User: The target is a bacterial cupin: MKKLLVAACLVATFSGQALASEEPSLSDKLAPKVEQLAKSTLSWEGSELPAYGEGTPEITVLKITIPAKAQLPLHEHPAINAGVLTKGQLTVITQDKVAGKKELKMKAGDSLIEVVNTCHYGRNEGDEPAEIIVFYAGTKDQVVTTPSKRCV

The starting antibody Fv is: VH: QVHLVQSGAEVKKPGASVKVSCKASGYTITNDYVHWVRQAPGQRLEWMGWIWAYKGETRYSQKFQDRVTITRDTSASTAYMELSSLRSEDTAVYYCALEKVEYFLGPEIIWGQGTMVTVSS VL: DIVMTQSPDSLAVSLGERATINCKSSQNLKYEDYPNNFLAWYQQKPGQPPKLLFYWASTPASGVPDRFSGSGSGTDFTLTISSLQAEDVAVYYCHQDYSEEWTFGGGTKVEIK

Where does it sit?

Advisor: It covers target strand residues such as Leu62, Ile64, Gln95 and Tyr121, and loops spanning Gln71 to Leu74 and Asp141 to Cys151. Every structure and outcome here is a prediction, with no binding measurements involved. Numbering is sequential along each chain; residues marked VH or VL are the antibody's, and unmarked ones the target's.

User: Do VH Tyr54Trp and VH Glu102His together make it stickier?

Advisor: No, it is predicted to be less sticky. VH Tyr54 rests on Val143, whereas tryptophan shifts to Gln142. VH Glu102 has no lasting contact, and histidine only grazes Pro73. Leaving the hydrophobic valine may hurt, but neither swap is isolated.

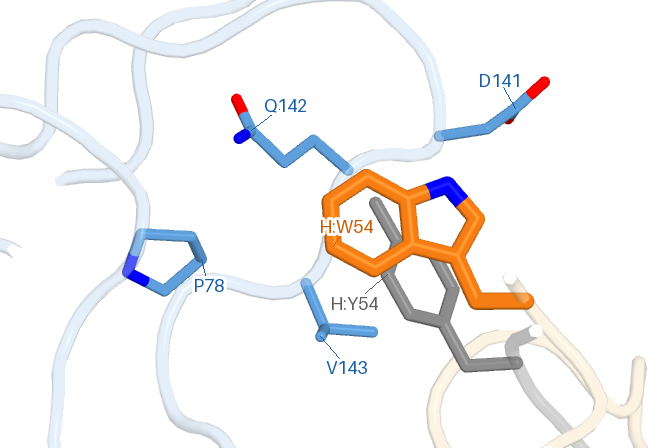
VH Tyr54Trp near Gln142 and Val143, with the old side chain gray, the new orange and target residues blue. Only one of the repeated predictions is pictured each time, with dashes for its possible hydrogen bonds; the discussion ignores those that don't recur across predictions.

User: Rate VH Leu105Asp with VL Tyr34Val as positive, negative or null for affinity.

Advisor: Strongly negative, by prediction. VL Tyr34 lies against Leu74 and Tyr121 and hydrogen-bonds with Leu74 and Gln95, while VH Leu105 brushes Pro73. The candidate cannot be placed reliably, so blaming the lost ring or added charge is guesswork.

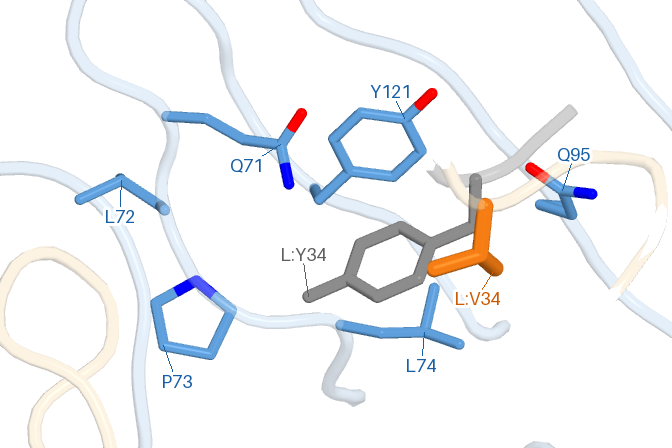
VL Tyr34Val, overlaid on the parent's pose, near Leu74, Gln95 and Tyr121.

User: I'm curious whether VL Glu32Asp holds the target more firmly than the parent sequence.

Advisor: No, just as firmly in the model. The shorter acid trades a hydrogen bond to Gln95 for a salt bridge to Lys101, apparently an even exchange. The starting sequence remains the parent.

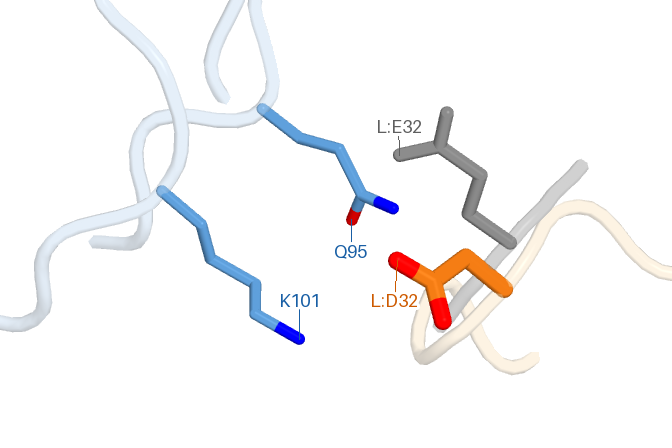
VL Glu32Asp beside Gln95 and Lys101.

User: Rank VL Pro35Ser plus VL Trp56Phe against the parent sequence.

Advisor: The parent is predicted to bind more strongly. VL Pro35 nestles against Gln71 and Tyr121, whereas serine offers a hydrogen bond to Gln71. VL Trp56 covers Pro73, which the smaller phenylalanine fails to hold. Lost packing at either position could be responsible.

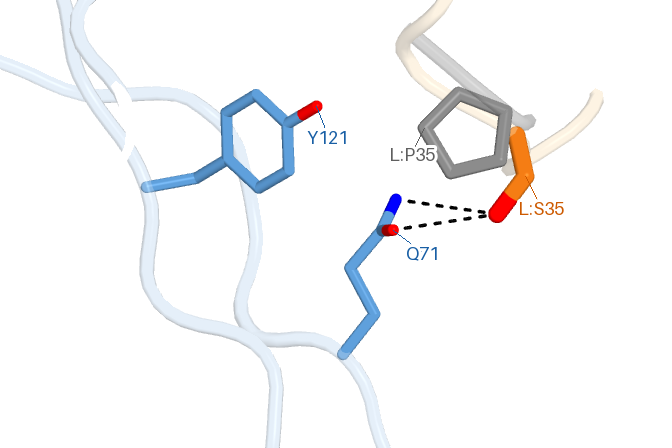
VL Pro35Ser beside Gln71 and Tyr121.

User: Imagine a candidate differing only by VH Tyr103Met. How would its affinity compare?

Advisor: Expect comparable affinity. Methionine keeps the tyrosine's contact with Leu62 and also reaches His77, suggesting that a flexible hydrophobic chain can replace the ring. The parent keeps its tyrosine.

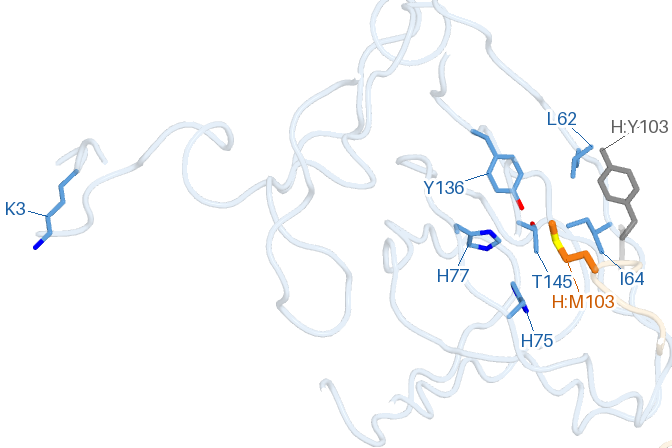
VH Tyr103Met near Leu62 and His77.

User: Does VH Gly106Phe make it stickier?

Advisor: Yes, stickier in the prediction, and it becomes the parent sequence. Glycine skims Pro73, and phenylalanine has no persistent target contact. However, nearby VH Phe104 now meets His77 and Thr145, so replacing flexible glycine may help indirectly by shaping CDR-H3.

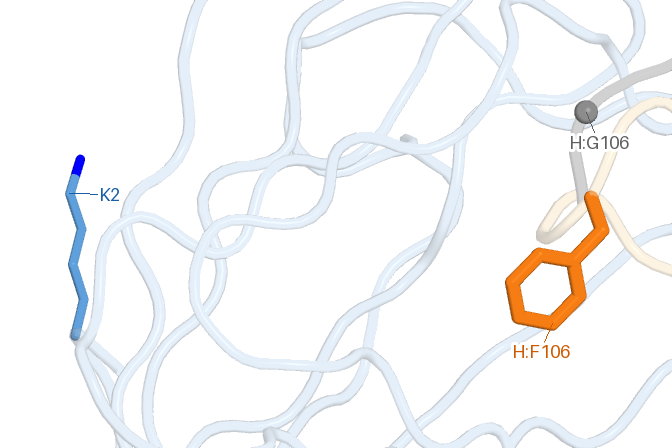
VH Gly106Phe, with target Lys2 drawn.

User: How do you rate VH Trp52Tyr with VL Phe38Tyr?

Advisor: Positive for predicted affinity, and both swaps carry forward. VH Trp52 leans on Thr146, while tyrosine only brushes it and Val143. The VL ring at 38 moves from Val152 to Lys149. VL Tyr31 gains Arg150, VL Asp33 hydrogen-bonds to Gln95, and VL Tyr34 bonds to the Leu72 backbone. Meanwhile VH Tyr33 and VH Trp50 release Lys149, and VH Glu57 loses its salt bridge to Arg150. The grip seems to shift toward VL, though neither swap can take the credit alone.

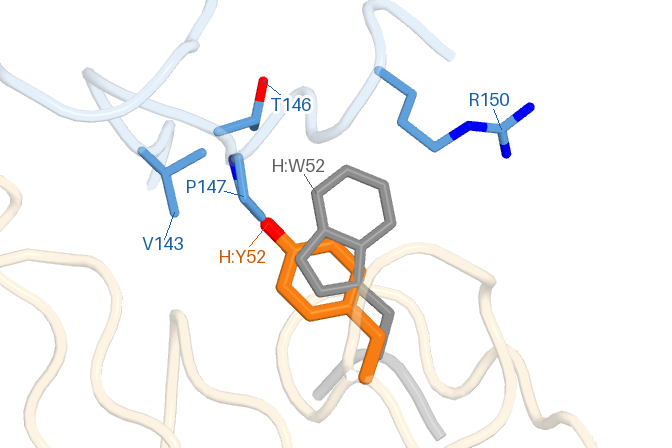
VH Trp52Tyr near Val143, Thr146 and Arg150.

User: Do VH Glu99Asp and VL Tyr34Phe leave the target more firmly held?

Advisor: No, less firmly, as modelled. Aspartate preserves the salt bridge to Lys149. Phenylalanine still contacts Leu74 and Tyr121 but loses the bond to the Leu72 backbone, and VL Asp33 loses its bond to Gln95. The missing hydroxyl is a plausible cause, though the shorter acid could contribute.

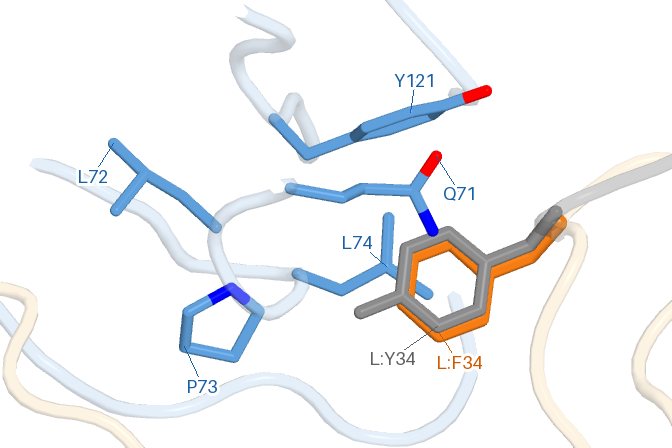
VL Tyr34Phe among Leu72, Leu74 and Tyr121.

User: Which binds more strongly, VH Tyr54Met or the parent sequence?

Advisor: The parent, according to the prediction. Methionine touches Val143 as tyrosine does, while VH Phe104 slips off Ile64. The contacts do not clearly explain why tyrosine is preferred.

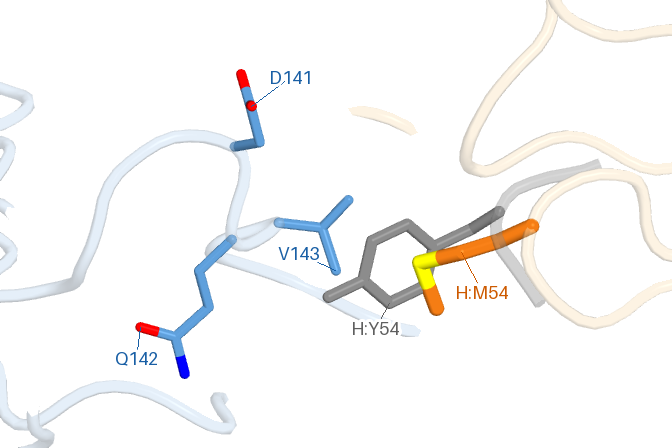
VH Tyr54Met near Asp141, Gln142 and Val143.

User: Suppose the only difference is VH Leu105Ser. What happens to affinity?

Advisor: It is predicted to be far lower. Leucine lightly touches Thr65, Leu72 and Pro73, and serine only Pro73. VH Phe104 also loses His75, VL Tyr31 loses Arg150, and VL Asp33 loses its Gln95 bond. Leucine's hydrophobic bulk may seat the loop, which would also fit the aspartate candidate's result.

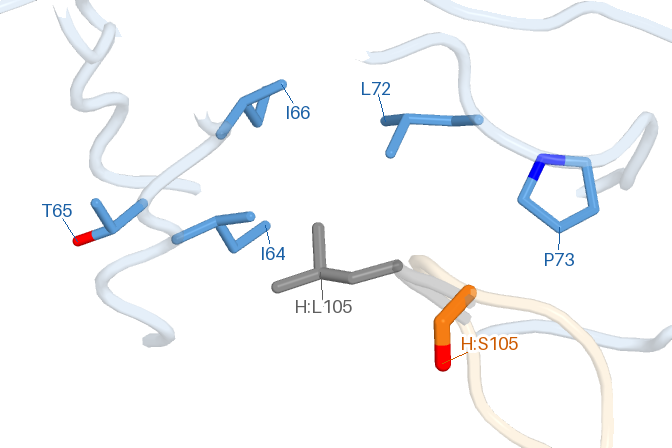
VH Leu105Ser near Thr65, Leu72 and Pro73.

User: Is it stickier with VH Thr30Arg and VH Val101Trp?

Advisor: Yes, it is computed to be stickier, and both swaps join the parent sequence. VH Thr30 has no regular contact, but the long arginine hydrogen-bonds to the Asp141 backbone and lies along Val143. VH Val101 meets Pro147, whereas tryptophan spans Pro73, Pro147 and Lys149. Broad rings suit proline and lysine's hydrocarbon stem. VL Tyr38 also gains Arg150. Either swap, or both, could supply the benefit.

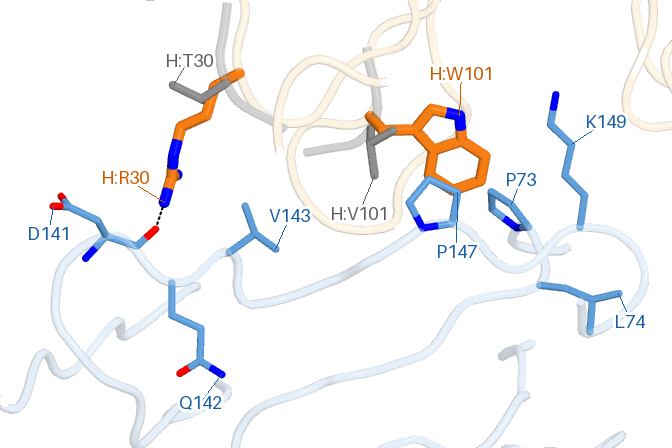
VH Val101Trp and VH Thr30Arg with Pro73, Asp141, Val143, Pro147 and Lys149.

User: Is VH Phe106Trp positive, negative or null?

Advisor: Null, most likely, in predicted affinity. Phenylalanine here just grazes Pro73, while tryptophan settles against Ala70 and Leu72. But VH Trp101 loses Lys149 and VL Tyr38 loses Arg150, perhaps cancelling the gain. Phenylalanine stays.

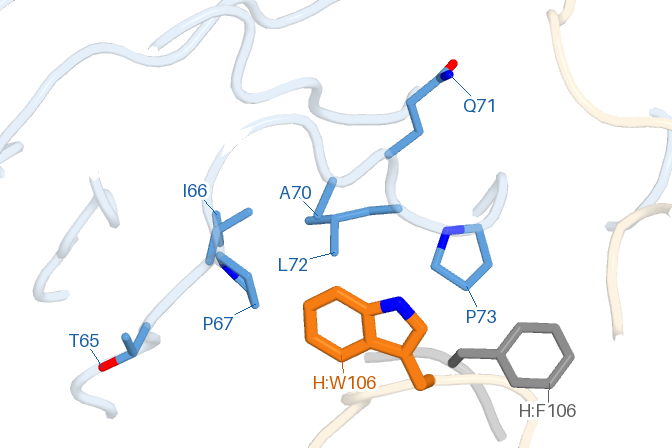
VH Phe106Trp near Ala70, Leu72 and Pro73.

User: I wonder whether VL Tyr31Pro with VL Asp33Pro binds more firmly.

Advisor: No, the model has it binding less firmly. VL Tyr31 reaches Leu74, Gln95, Arg150 and Cys151, while its replacement meets only Val152. Proline at VL 33 touches Gln95 and Lys101 but cannot make aspartate's hydrogen bond or salt bridge. These losses probably matter, and the prolines may also strain the loop.

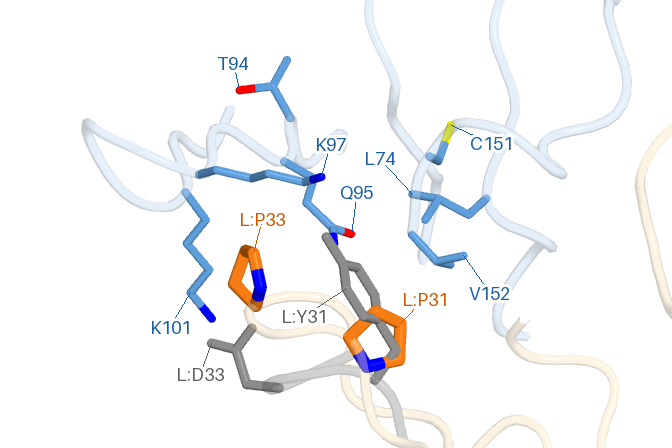
VL Tyr31Pro and VL Asp33Pro near Leu74, Gln95, Lys101 and Val152.

User: Rank VL Tyr31Asp plus VL Tyr98Lys against the parent sequence.

Advisor: The parent is predicted to be far stronger. VL Tyr98 lies against Arg150 and hydrogen-bonds to it through its own backbone, and VL Tyr31 flanks the same arginine. Neither charged replacement keeps a stable contact, and VL Asp33 loses its bonds to Gln95 and Lys101. This patch seems to prefer rings, and lysine may be repelled by Arg150.

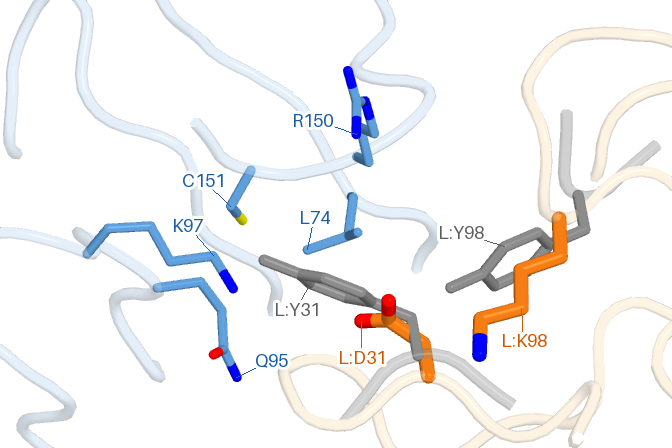
VL Tyr31Asp and VL Tyr98Lys near Leu74, Gln95 and Arg150.

User: Picture a candidate with VH Tyr33Lys and VH Glu99Ile. How does it compare?

Advisor: Its computed affinity is far lower. VH Tyr33 rests on Pro147 and VH Glu99 pairs with Lys149, but neither replacement engages the target consistently. Removing an acid and adding a positive charge near Lys149 is probably a poor match, though the effects cannot be separated.

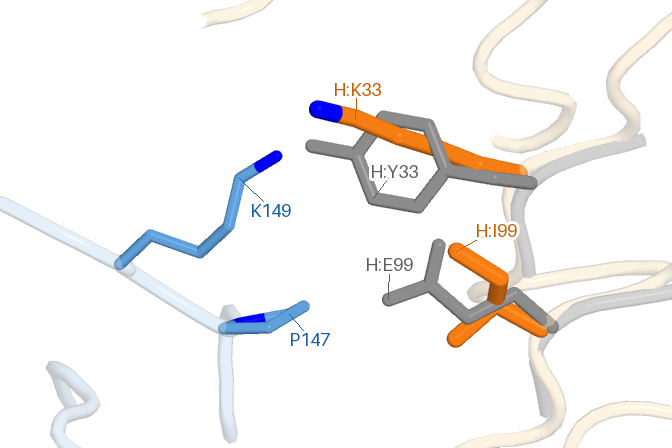
VH Tyr33Lys and VH Glu99Ile beside Pro147 and Lys149.

User: Does VL Tyr34Trp make it stickier?

Advisor: No, it is expected to be much less sticky. Tryptophan touches Gln71, Leu72, Pro73 and Tyr121, but gives up the tyrosine's Leu74 contact and its bond to the Leu72 backbone. VL Asp33 loses its Gln95 bond too. Together with the valine and phenylalanine candidates, this suggests that both tyrosine's size and its hydroxyl matter.

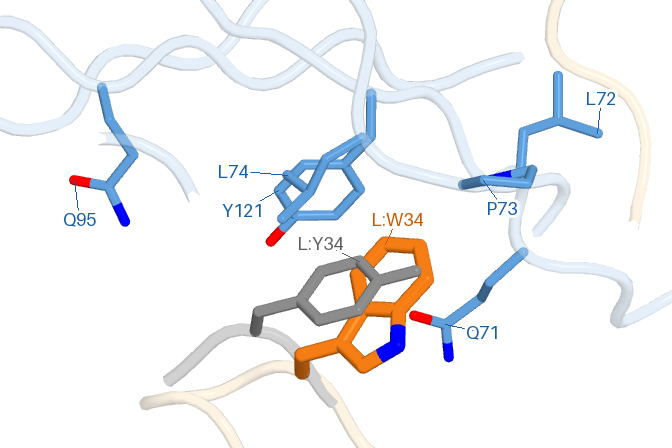
VL Tyr34Trp among Gln71, Leu72, Pro73, Leu74 and Tyr121.

User: Which design is best overall?

Advisor: The one carrying VH Thr30Arg, VH Trp52Tyr, VH Val101Trp, VH Gly106Phe and VL Phe38Tyr. It is predicted to bind far better than the start, with a confidently modelled interface.

Its sequence is: VH: QVHLVQSGAEVKKPGASVKVSCKASGYTIRNDYVHWVRQAPGQRLEWMGWIYAYKGETRYSQKFQDRVTITRDTSASTAYMELSSLRSEDTAVYYCALEKWEYFLFPEIIWGQGTMVTVSS VL: DIVMTQSPDSLAVSLGERATINCKSSQNLKYEDYPNNYLAWYQQKPGQPPKLLFYWASTPASGVPDRFSGSGSGTDFTLTISSLQAEDVAVYYCHQDYSEEWTFGGGTKVEIK

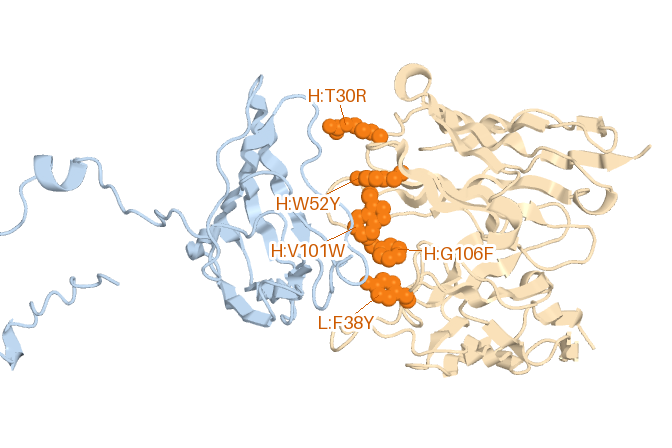
The final complex, with the target pale blue, the antibody pale orange and side chains that differ from the start as orange spheres.

User: What does this target want from a binder?

Advisor: The predictions favor aromatic rings and acids around its Pro147, Lys149 and Arg150. VH Tyr33, VH Trp101, VL Tyr38 and VL Tyr98 supply the rings, while VH Glu99 and VL Asp97 pair with Lys149. Around Leu74 and Gln95 they favor VL Tyr31 and VL Tyr34, with VL Asp33 facing Lys101, and VL Pro35 and VL Trp56 against the Gln71 loop. VH Arg30 and VH Tyr54 cover Val143. Much of this evidence comes from paired swaps.

CDR-H3 appears to need hydrophobic bulk, especially VH Leu105, which ends up against Ile64 and Leu72. There is latitude for tyrosine or methionine at VH 103, phenylalanine or tryptophan at VH 106, and either acid at VL 32. The predictions argue against small polar residues at VH 105, replacing VL Tyr34 or VH Tyr54, prolines at VL 31 and 33 together, and trading interface tyrosines for charged side chains.